An arginine on a helix of the target stood out at this site, because the starting nanobody met it with a salt bridge, a hydrogen bond and nonpolar packing at once. The target was a PepSY domain-containing protein from Lichenibacterium. Nothing was measured: the structures and outcomes alike came from computational prediction.

Target sequence: MTDNGPTSKMFTVFNALRERLSAADLTFAPAAYRDDAMSLVVNEPGEYWEIDVLEDGTVDVEVYVSQGLSDDPAGDIDRLIQRNSDEEPTPPPSERN

Starting nanobody: QVQLVESGGGLVQAGGSLRLSCAASGSISRIISMGWYRQAPGKQRELVAAIISDRLPIYADSVKGRFTISRDNAKNTVYLQMNSLKPGDTAVYYCNLLLYEDDEVVDYWGQGTQVTVSS

Co-folded model of the target and the binder:
């Protein structure tokens, strides 16, 4: 976070975008994923949009697309947990995390 | 400074189509949003559609599925394709450009173009 000037411009851009999202009746929430940005997160069917407003007024947009509901929720949860395990791979290689 | 030139309005039968254009000229640096607002007689100006940061199109509920916004970055031009037009779409349509310019956030507005949808 820089001095008051860049932060003030970031907030102004953020609010201008928030007003437009609100005018479009979109569902969104503010978020702070980064130290140097303010974010607006837009939830659409099958998509998740992250709008990042940076300190210099730059606006970055990232979209995440749903892969659908899991056919094996318990197995997928186990795979996610295993992916973050400190357990070392065995020969032959373990299942990809 | 920045100038916005709108075109493509006119009179059309209900169910018809129109395409609006808005070309931005002048010293254009950092575009936050380009889009369209409209105002019918006796009503407040309302958002129709916008493109945020050349990536995210957004639409008012009343036009979703019928209107499509697009942008030509090389020409700094935004387009609004309006299909399945209804009499309730009758309004003056204004182009809007939101810029980050010299540490200020600035809105630029076009002069407006009339769209009239007859029943």
């Amino acid at each position: 976070m820089t001095d008051n000037g860049p932060t003030s411009k970031m907030f102004t851009v953020f609010n201008a975008l928030r007003e437009r999202l609100s005018a479009a009746d979109l569902t969104f929430a503010p978020a702070a994923y980064r130290d140097d940005a303010m974010s607006l997160v837009v939830n659409e069917p099958g998509e998740y949009w992250e709008i990042d407003v940076l300190e210099d007024g730059t606006v970055d947009v990232e979209v995440y697309v749903s892969q659908g509901l899991s056919d094996d929720p318990a197995g997928d949860i186990d795979r996610l947990i295993q992916r973050n395990s400190d357990e070392e791979p065995t020969p032959p290689p373990s299942e990809r995390n | 400074q920045v100038q916005l030139v709108e075109s493509g309005g006119g009179l059309v039968q209900a169910g018809g189509s129109l395409r609006l254009s808005c070309a931005a000229s002048g010293s254009i640096s950092r575009i936050i949003s380009m889009g369209w607002y409209r105002q019918a007689p006796g009503k407040q100006r309302e958002l129709v559609a916008a493109i945020i940061s050349d990536r995210l199109p957004i639409y008012a509920d009343s036009v979703k599925g019928r209107f499509t916004i697009s942008r030509d970055n090389a020409k700094n031009t935004v387009y609004l394709q309006m299909n399945s037009l209804k009499p309730g779409d009758t309004a003056v349509y204004y182009c809007n450009l939101l810029l980050y310019e010299d540490d200020e956030v600035v809105d630029y507005w076009g002069q407006g173009t009339q769209v009239t949808v007859s029943s």

Numbering runs sequentially along each chain and follows no antibody scheme. The arginine, Arg20, belonged to a helical surface stretching from Lys9 to Ala24, beside which the target's strands presented Val42, Trp49, Ile51 and the backbone of Val59 and Val61. Each mutant was made from, and compared with, the incumbent, the best design up to that point.

## Mutant 1: position 56

Changing leucine 56 to methionine in CDR2 gave a design superior by the score, and it became the incumbent. Leucine had rested against the target's Trp49 and Ile51; methionine kept both and also reached Val42. Its longer, flexible side chain probably fitted this hydrophobic patch better. The gain came even though binder Ser53 lost its contacts with target Val59, and binder Ile58 parted from target Leu21.

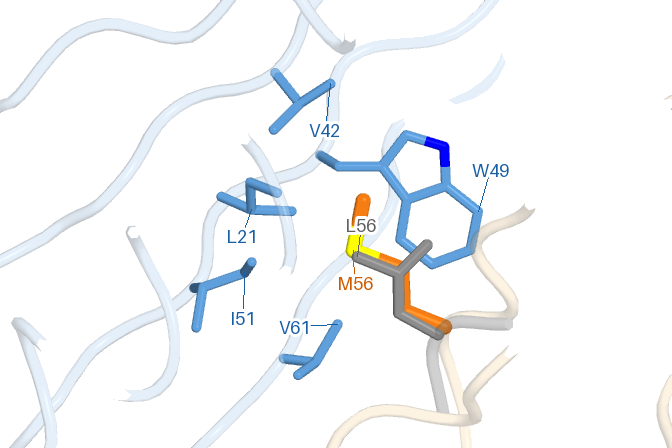
Leucine 56 (gray) to methionine (orange), with target Leu21, Val42, Trp49, Ile51 and Val61 in blue. Here and below, any dashes link polar atoms that lie close in one sampled model; a bond that most other predictions lack is treated as absent in the text.

## Mutant 2: positions 101 and 104

Two CDR3 changes, glutamate 101 to glutamine and glutamate 104 to glycine, were together superior by the score and were carried forward. Neither glutamate had held a steady contact. Afterwards Gln101 and its neighbor Asp102 made backbone hydrogen bonds to target Lys9, Gly104 grazed that lysine, and binder Ser53 recovered its hydrogen bond and packing with target Val59. Removing two charges from an acidic loop, or adding glycine's flexibility, may have let the loop settle, but neither change was tested alone.

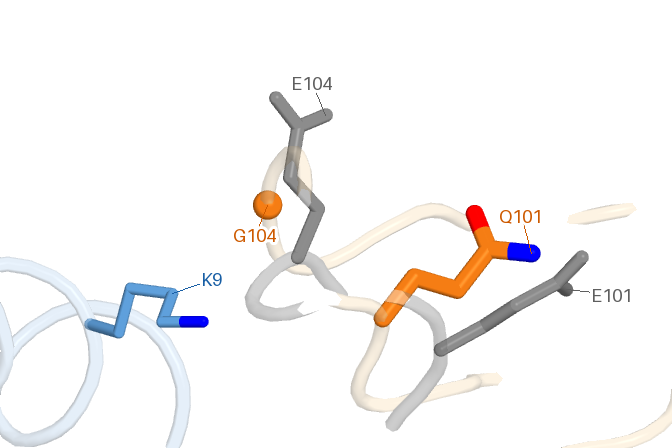
Glutamate 101 to glutamine and glutamate 104 to glycine, with target Lys9.

## Mutant 3: position 59

Tyrosine 59 to arginine, in CDR2, was inferior by the score and was dropped. Both side chains only brushed target Ala24, so the contacts did not explain the loss.

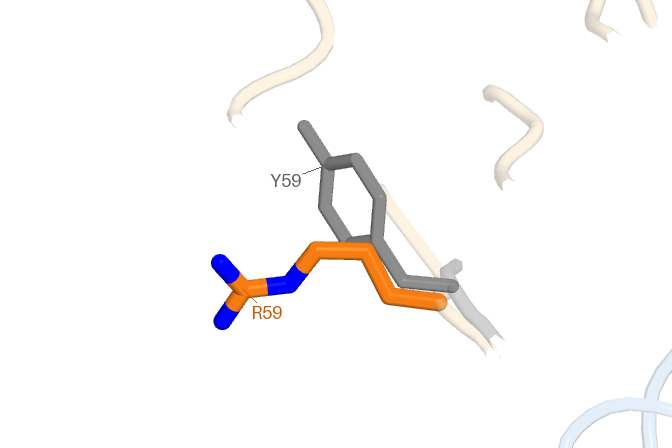
Tyrosine 59 to arginine, with no target residue near enough to draw.

## Mutant 4: positions 56 and 101

Methionine 56 to arginine in CDR2, with glutamine 101 to glutamate in CDR3, proved far inferior by the score. The mutant could not be placed reliably on the target. Arginine would have brought a charge into the target's nonpolar patch of Val42, Trp49 and Ile51, while glutamate restored an acid to the loop that had bonded to target Lys9. Either could have contributed.

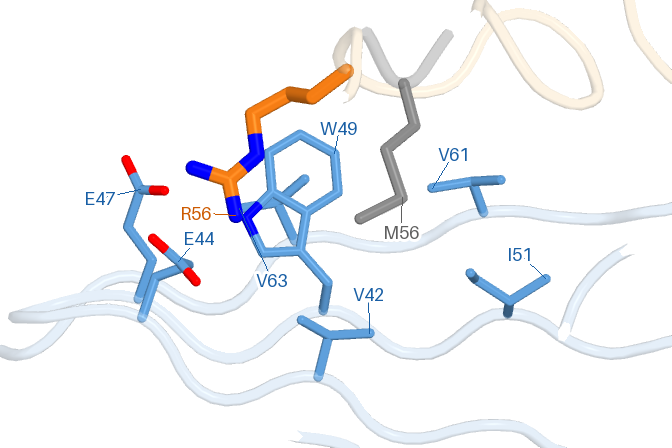
Methionine 56 to arginine, laid onto the incumbent's pose, with target residues including Val42, Trp49 and Ile51.

## Mutant 5: positions 30 and 33

In CDR1, arginine 30 to leucine and serine 33 to tyrosine made a far inferior design by the score. Position 30 moved its contact from target Thr58 to Gly57, and position 33 traded a hydrogen bond to target Arg20 for packing against it. The whole binder shifted, taking its Leu47 off target Ala23 and Ala24, and its Ile58 off Arg20. A bulky ring beside the arginine may have displaced it, though the two changes were not separated.

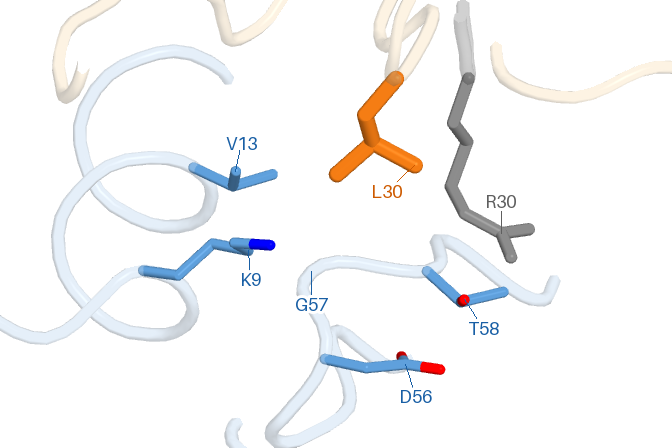
Arginine 30 to leucine, with target Lys9, Val13, Asp56, Gly57 and Thr58.

## Mutant 6: position 52

By the score, isoleucine 52 to phenylalanine in CDR2 was far inferior. Isoleucine had sat against Leu17 on the target's helix, and the mutant yielded no trustworthy complex. The change preserved hydrophobicity, which suggested that the space was too tight, or the wrong shape, for an aromatic ring.

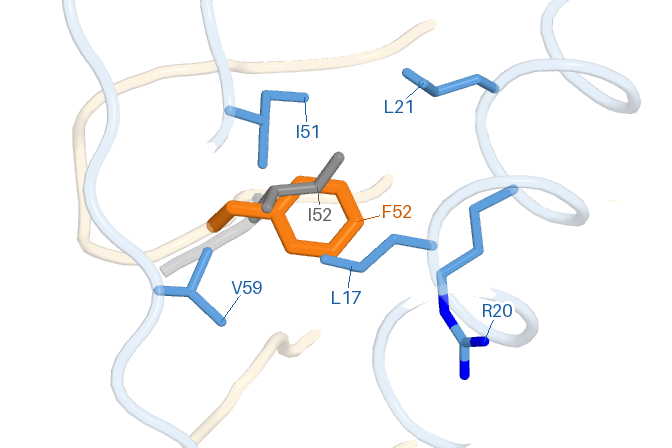
Isoleucine 52 to phenylalanine, laid onto the incumbent's pose, with target Leu17, Arg20, Leu21, Ile51 and Val59.

## Mutant 7: position 30

The CDR1 change of arginine 30 to proline was inferior by the score. Arginine had leaned on target Thr58, whereas proline found no lasting partner. Binder Ile32 gained contact with target Val59, but in CDR3, Tyr100 left target Asp56 and Gly57, and Asp102 lost its backbone bond to target Lys9. Proline's constrained backbone may have reshaped CDR1 and disturbed the loop beside it.

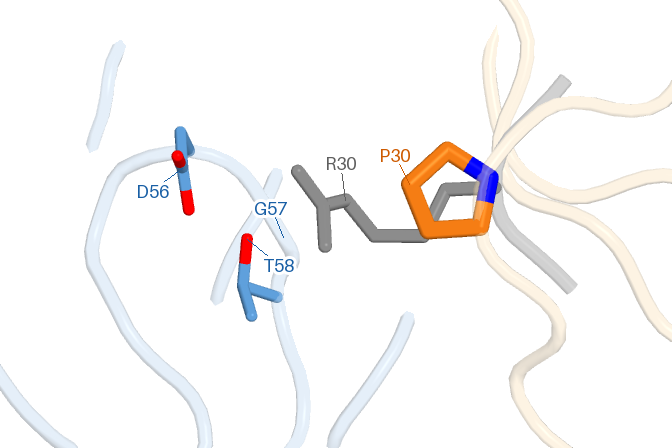
Arginine 30 to proline, with target Asp56, Gly57 and Thr58.

## Mutant 8: position 32

Isoleucine 32 to methionine, also in CDR1, came out far inferior by the score. Isoleucine had covered the target's Val13 and Leu17, a helical turn apart; with methionine, the binder's placement was uncertain. This surface seemed to suit a compact, branched side chain better than a long, flexible one.

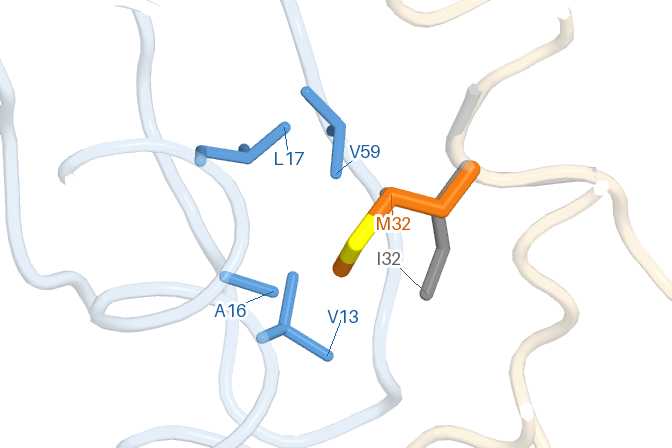
Isoleucine 32 to methionine, laid onto the incumbent's pose, with target Val13, Ala16, Leu17 and Val59.

## Mutant 9: positions 33 and 58

This mutant combined serine 33 to aspartate in CDR1 with isoleucine 58 to serine in CDR2, and was far inferior by the score. Ser33 had hydrogen-bonded to target Arg20, and Ile58 had nestled among target Arg20, Ala24 and Leu26. Although aspartate can pair with arginine, no dependable complex emerged. Losing isoleucine's nonpolar bulk was a plausible cause, but the aspartate may also have fitted poorly.

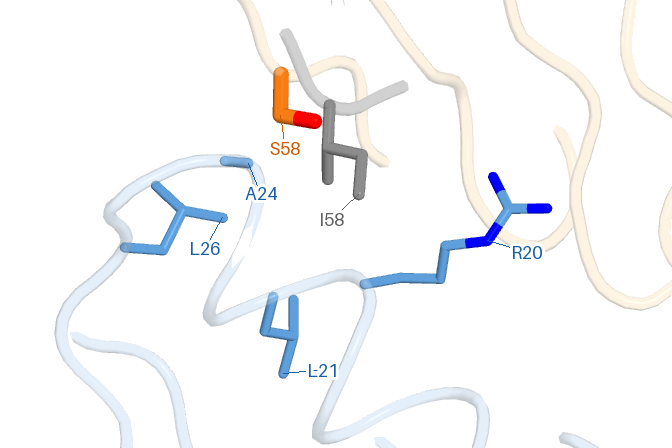
Isoleucine 58 to serine, with target Arg20, Leu21, Ala24 and Leu26.

## Mutant 10: positions 53 and 58

Serine 53 to leucine and isoleucine 58 to phenylalanine, both in CDR2, were jointly far inferior by the score. The binding mode was left unresolved. Leucine lacked a hydroxyl to continue serine's hydrogen bond to the backbone of target Val59, and phenylalanine may have crowded target Arg20, Ala24 and Leu26. The loss could not be apportioned between them.

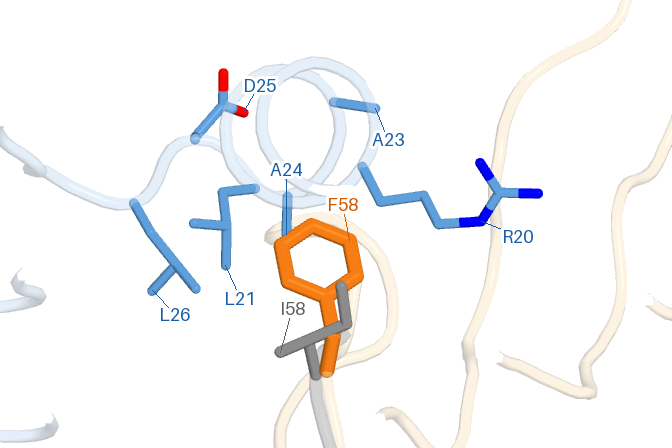
Isoleucine 58 to phenylalanine, laid onto the incumbent's pose, with target residues including Arg20, Ala24 and Leu26.

## Mutant 11: positions 96 and 101

Pairing asparagine 96 to tyrosine with glutamine 101 to aspartate in CDR3 left the design far inferior by the score. Asn96 had hydrogen-bonded to target Arg20, and Gln101 had made a backbone bond to target Lys9; the new complex was too uncertain to read. Tyrosine may have been too large beside the arginine, and aspartate may have unsettled the loop by adding back negative charge.

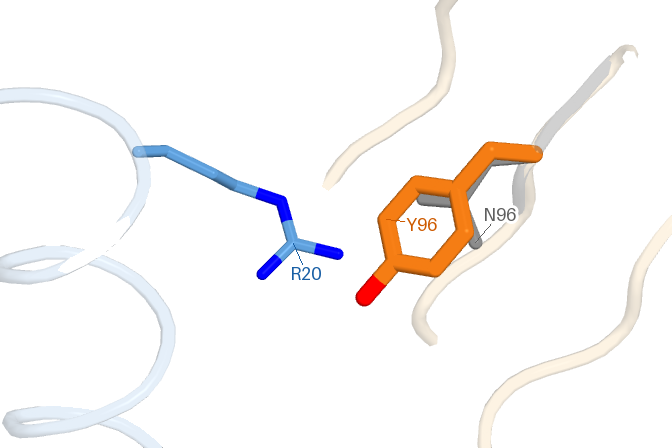
Asparagine 96 to tyrosine, laid onto the incumbent's pose, with target Arg20.

## Mutant 12: position 56

Returning methionine 56 to leucine was far inferior by the score. Leucine still touched target Trp49 and Ile51 but no longer Val42, which supported the idea that methionine's reach mattered. This loss exceeded the gain in mutant 1, so the value of this CDR2 position may have depended on the CDR3 changes made in between.

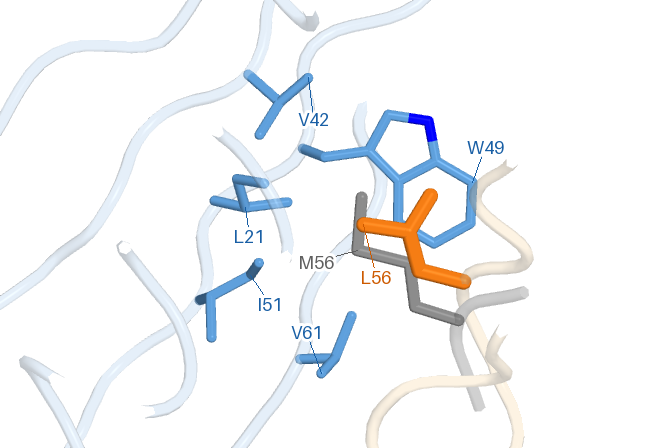
Methionine 56 to leucine, with target Leu21, Val42, Trp49, Ile51 and Val61.

## Mutant 13: position 98

With leucine 98 changed to glutamine in CDR3, the design was far inferior by the score. Leucine had lain against target Arg20, and the mutant had no reliable placement. Arginine carries a hydrocarbon stem beneath its charged tip, and a polar amide was probably a poorer cover for it.

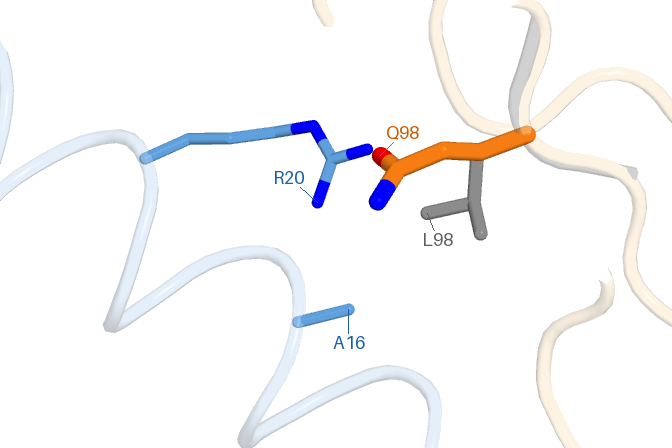
Leucine 98 to glutamine, laid onto the incumbent's pose, with target Ala16 and Arg20.

## Mutant 14: position 56

Methionine 56 to alanine was far inferior to the incumbent by the score. No convincing complex was predicted. A lone methyl group on CDR2 could hardly have spanned target Val42, Trp49 and Ile51 as methionine had. Along with leucine and arginine, this result implied that the patch called for both length and nonpolar character.

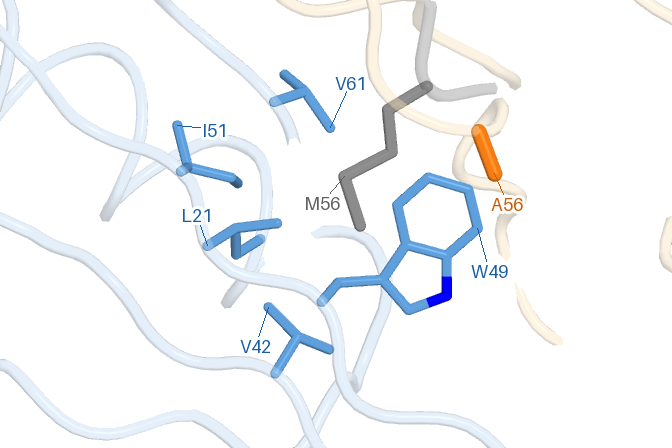
Methionine 56 to alanine, laid onto the incumbent's pose, with target Leu21, Val42, Trp49, Ile51 and Val61.

## Mutant 15: position 58

In CDR2, isoleucine 58 to leucine turned out far inferior by the score. Isoleucine's contacts with target Arg20, Ala24 and Leu26 gave way to an uncertain arrangement. Since the two residues are isomers, the position of the branch, next to the backbone in isoleucine, may have been what mattered.

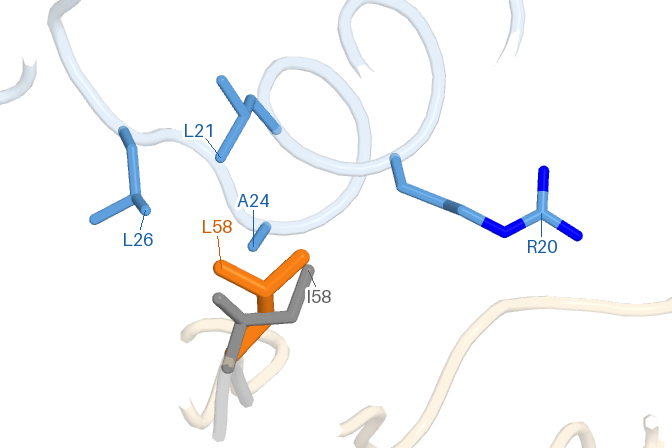
Isoleucine 58 to leucine, with target Arg20, Leu21, Ala24 and Leu26.

## Mutant 16: position 58

Isoleucine 58 to glutamine was likewise far inferior by the score. The binder could not be positioned with confidence. Glutamine offered target Arg20, Ala24 and Leu26 neither isoleucine's branching nor its nonpolar surface. A need for that particular shape would fit all four replacements tried here.

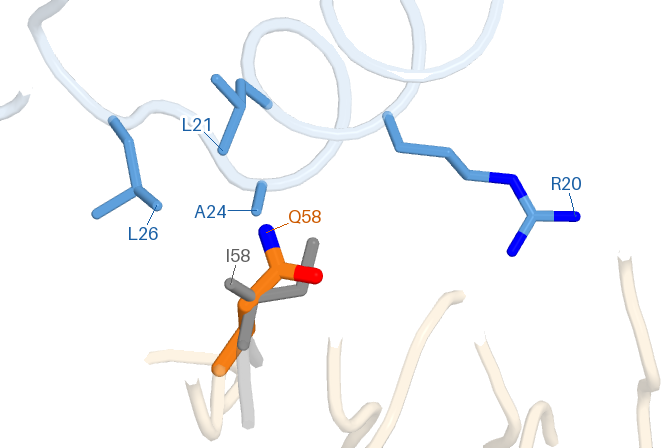
Isoleucine 58 to glutamine, with target Arg20, Leu21, Ala24 and Leu26.

## Mutant 17: position 100

Tyrosine 100 to leucine, in CDR3, was superior by the score, and this mutant became the incumbent. Tyrosine had touched target Lys9, Asp56 and Gly57, while leucine kept Lys9 and Gly57 and let go of Asp56. A smaller aliphatic side chain may have sat more easily against the lysine's stem, but no new contact accounted for the gain.

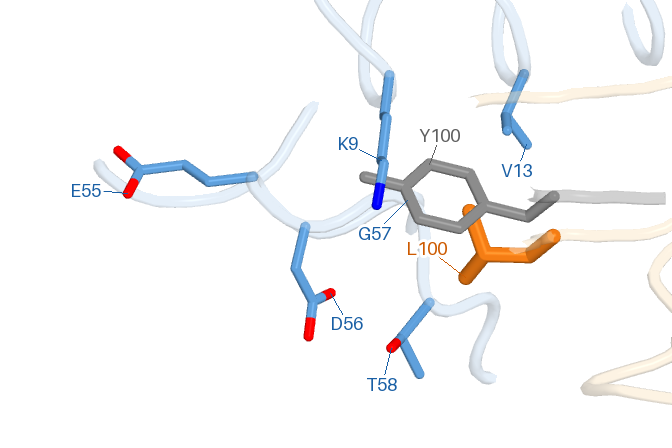
Tyrosine 100 to leucine, with target residues including Lys9, Asp56 and Gly57.

## Mutant 18: position 102

Changing aspartate 102 to glycine in CDR3 gave a design inferior by the score. The backbone hydrogen bond to target Lys9 dwindled to a glancing touch, and binder Gln101 and Val105 also lost their contacts with that lysine, although Ile58 regained target Leu21. Glycine can make the same backbone bond, so aspartate had probably helped by holding the loop in shape.

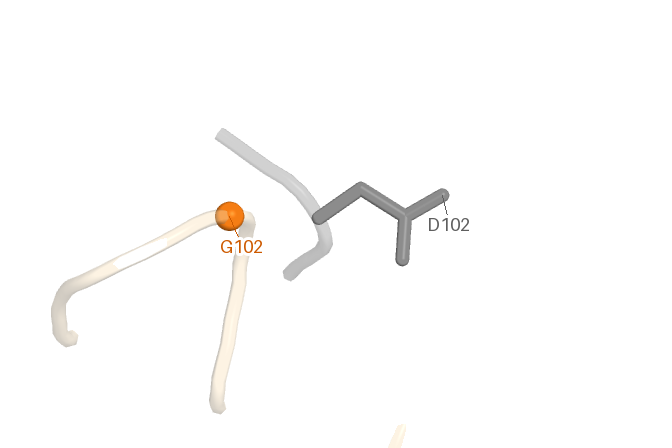
Aspartate 102 to glycine, with the old binder laid onto the new pose and no target residue near enough to draw.

## Mutant 19: position 59

Tyrosine 59 to arginine, now in the incumbent carrying Leu100, was about level by the score and was not kept. Either residue again only skimmed target Ala24, while binder Ser53 lost its hydrogen bond and packing with target Val59. Arginine helped in neither background, and the contacts did not explain why it cost less than in mutant 3.

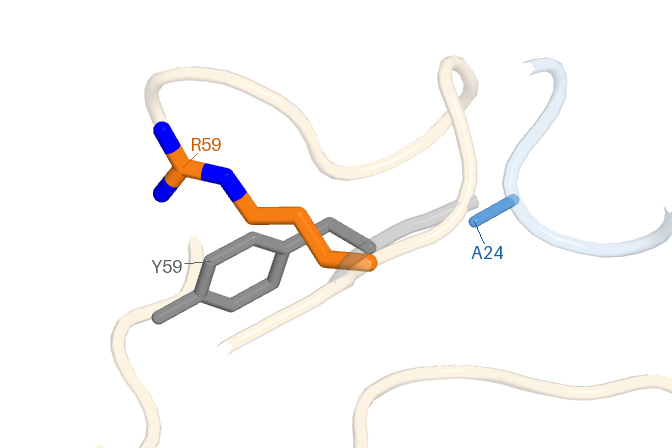
Tyrosine 59 to arginine, with target Ala24.

The best design overall was mutant 17, which carried leucine 56 to methionine, tyrosine 100 to leucine, glutamate 101 to glutamine and glutamate 104 to glycine. It was far superior to the start by the score, though its interface was predicted with only moderate confidence.

Final nanobody: QVQLVESGGGLVQAGGSLRLSCAASGSISRIISMGWYRQAPGKQRELVAAIISDRMPIYADSVKGRFTISRDNAKNTVYLQMNSLKPGDTAVYYCNLLLLQDDGVVDYWGQGTQVTVSS

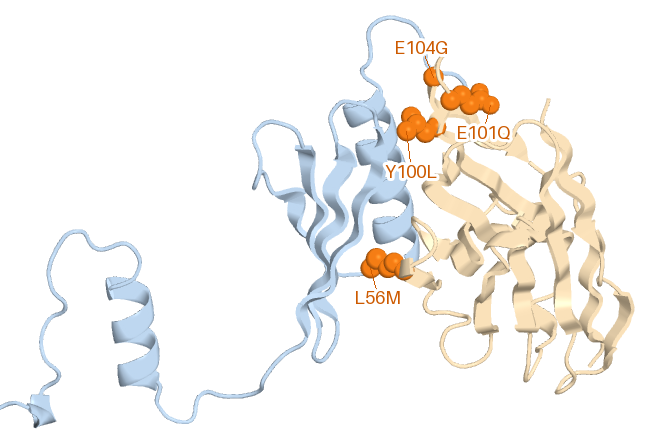
The final complex, with the target pale blue, the binder pale orange and the side chains that differ from the start as orange spheres.

The predictions favored a binder with closely fitted nonpolar side chains: a long, flexible Met56 across target Val42, Trp49 and Ile51, and branched isoleucines along the helix, with Ile32 on target Val13 and Leu17, Ile52 on Leu17, and Ile58 among Arg20, Ala24 and Leu26. Around target Arg20 they favored keeping the binder's small polar Ser33 and Asn96 and the salt bridge from Asp107, which was never varied. Leucine was preferred to glutamine at binder position 98, although it was not among the final design's contacts. At target Lys9, the preferred CDR3 was less acidic than the original, with leucine at 100 and backbone bonds from Gln101 and Asp102. Binder Ser53 and Arg55 added hydrogen bonds to the target's strand backbone.

The predictions disfavored a shorter side chain at binder position 56, a ring at 52, methionine at 32, proline at 30, glycine at 102 and every tested replacement of Ile58. Arginine at 56 and tyrosine at 33 or 96 were suspect too, but were seen only in paired changes. Even swaps between similar hydrophobic residues brought large predicted losses, so side-chain shape appeared to matter here as much as hydrophobicity.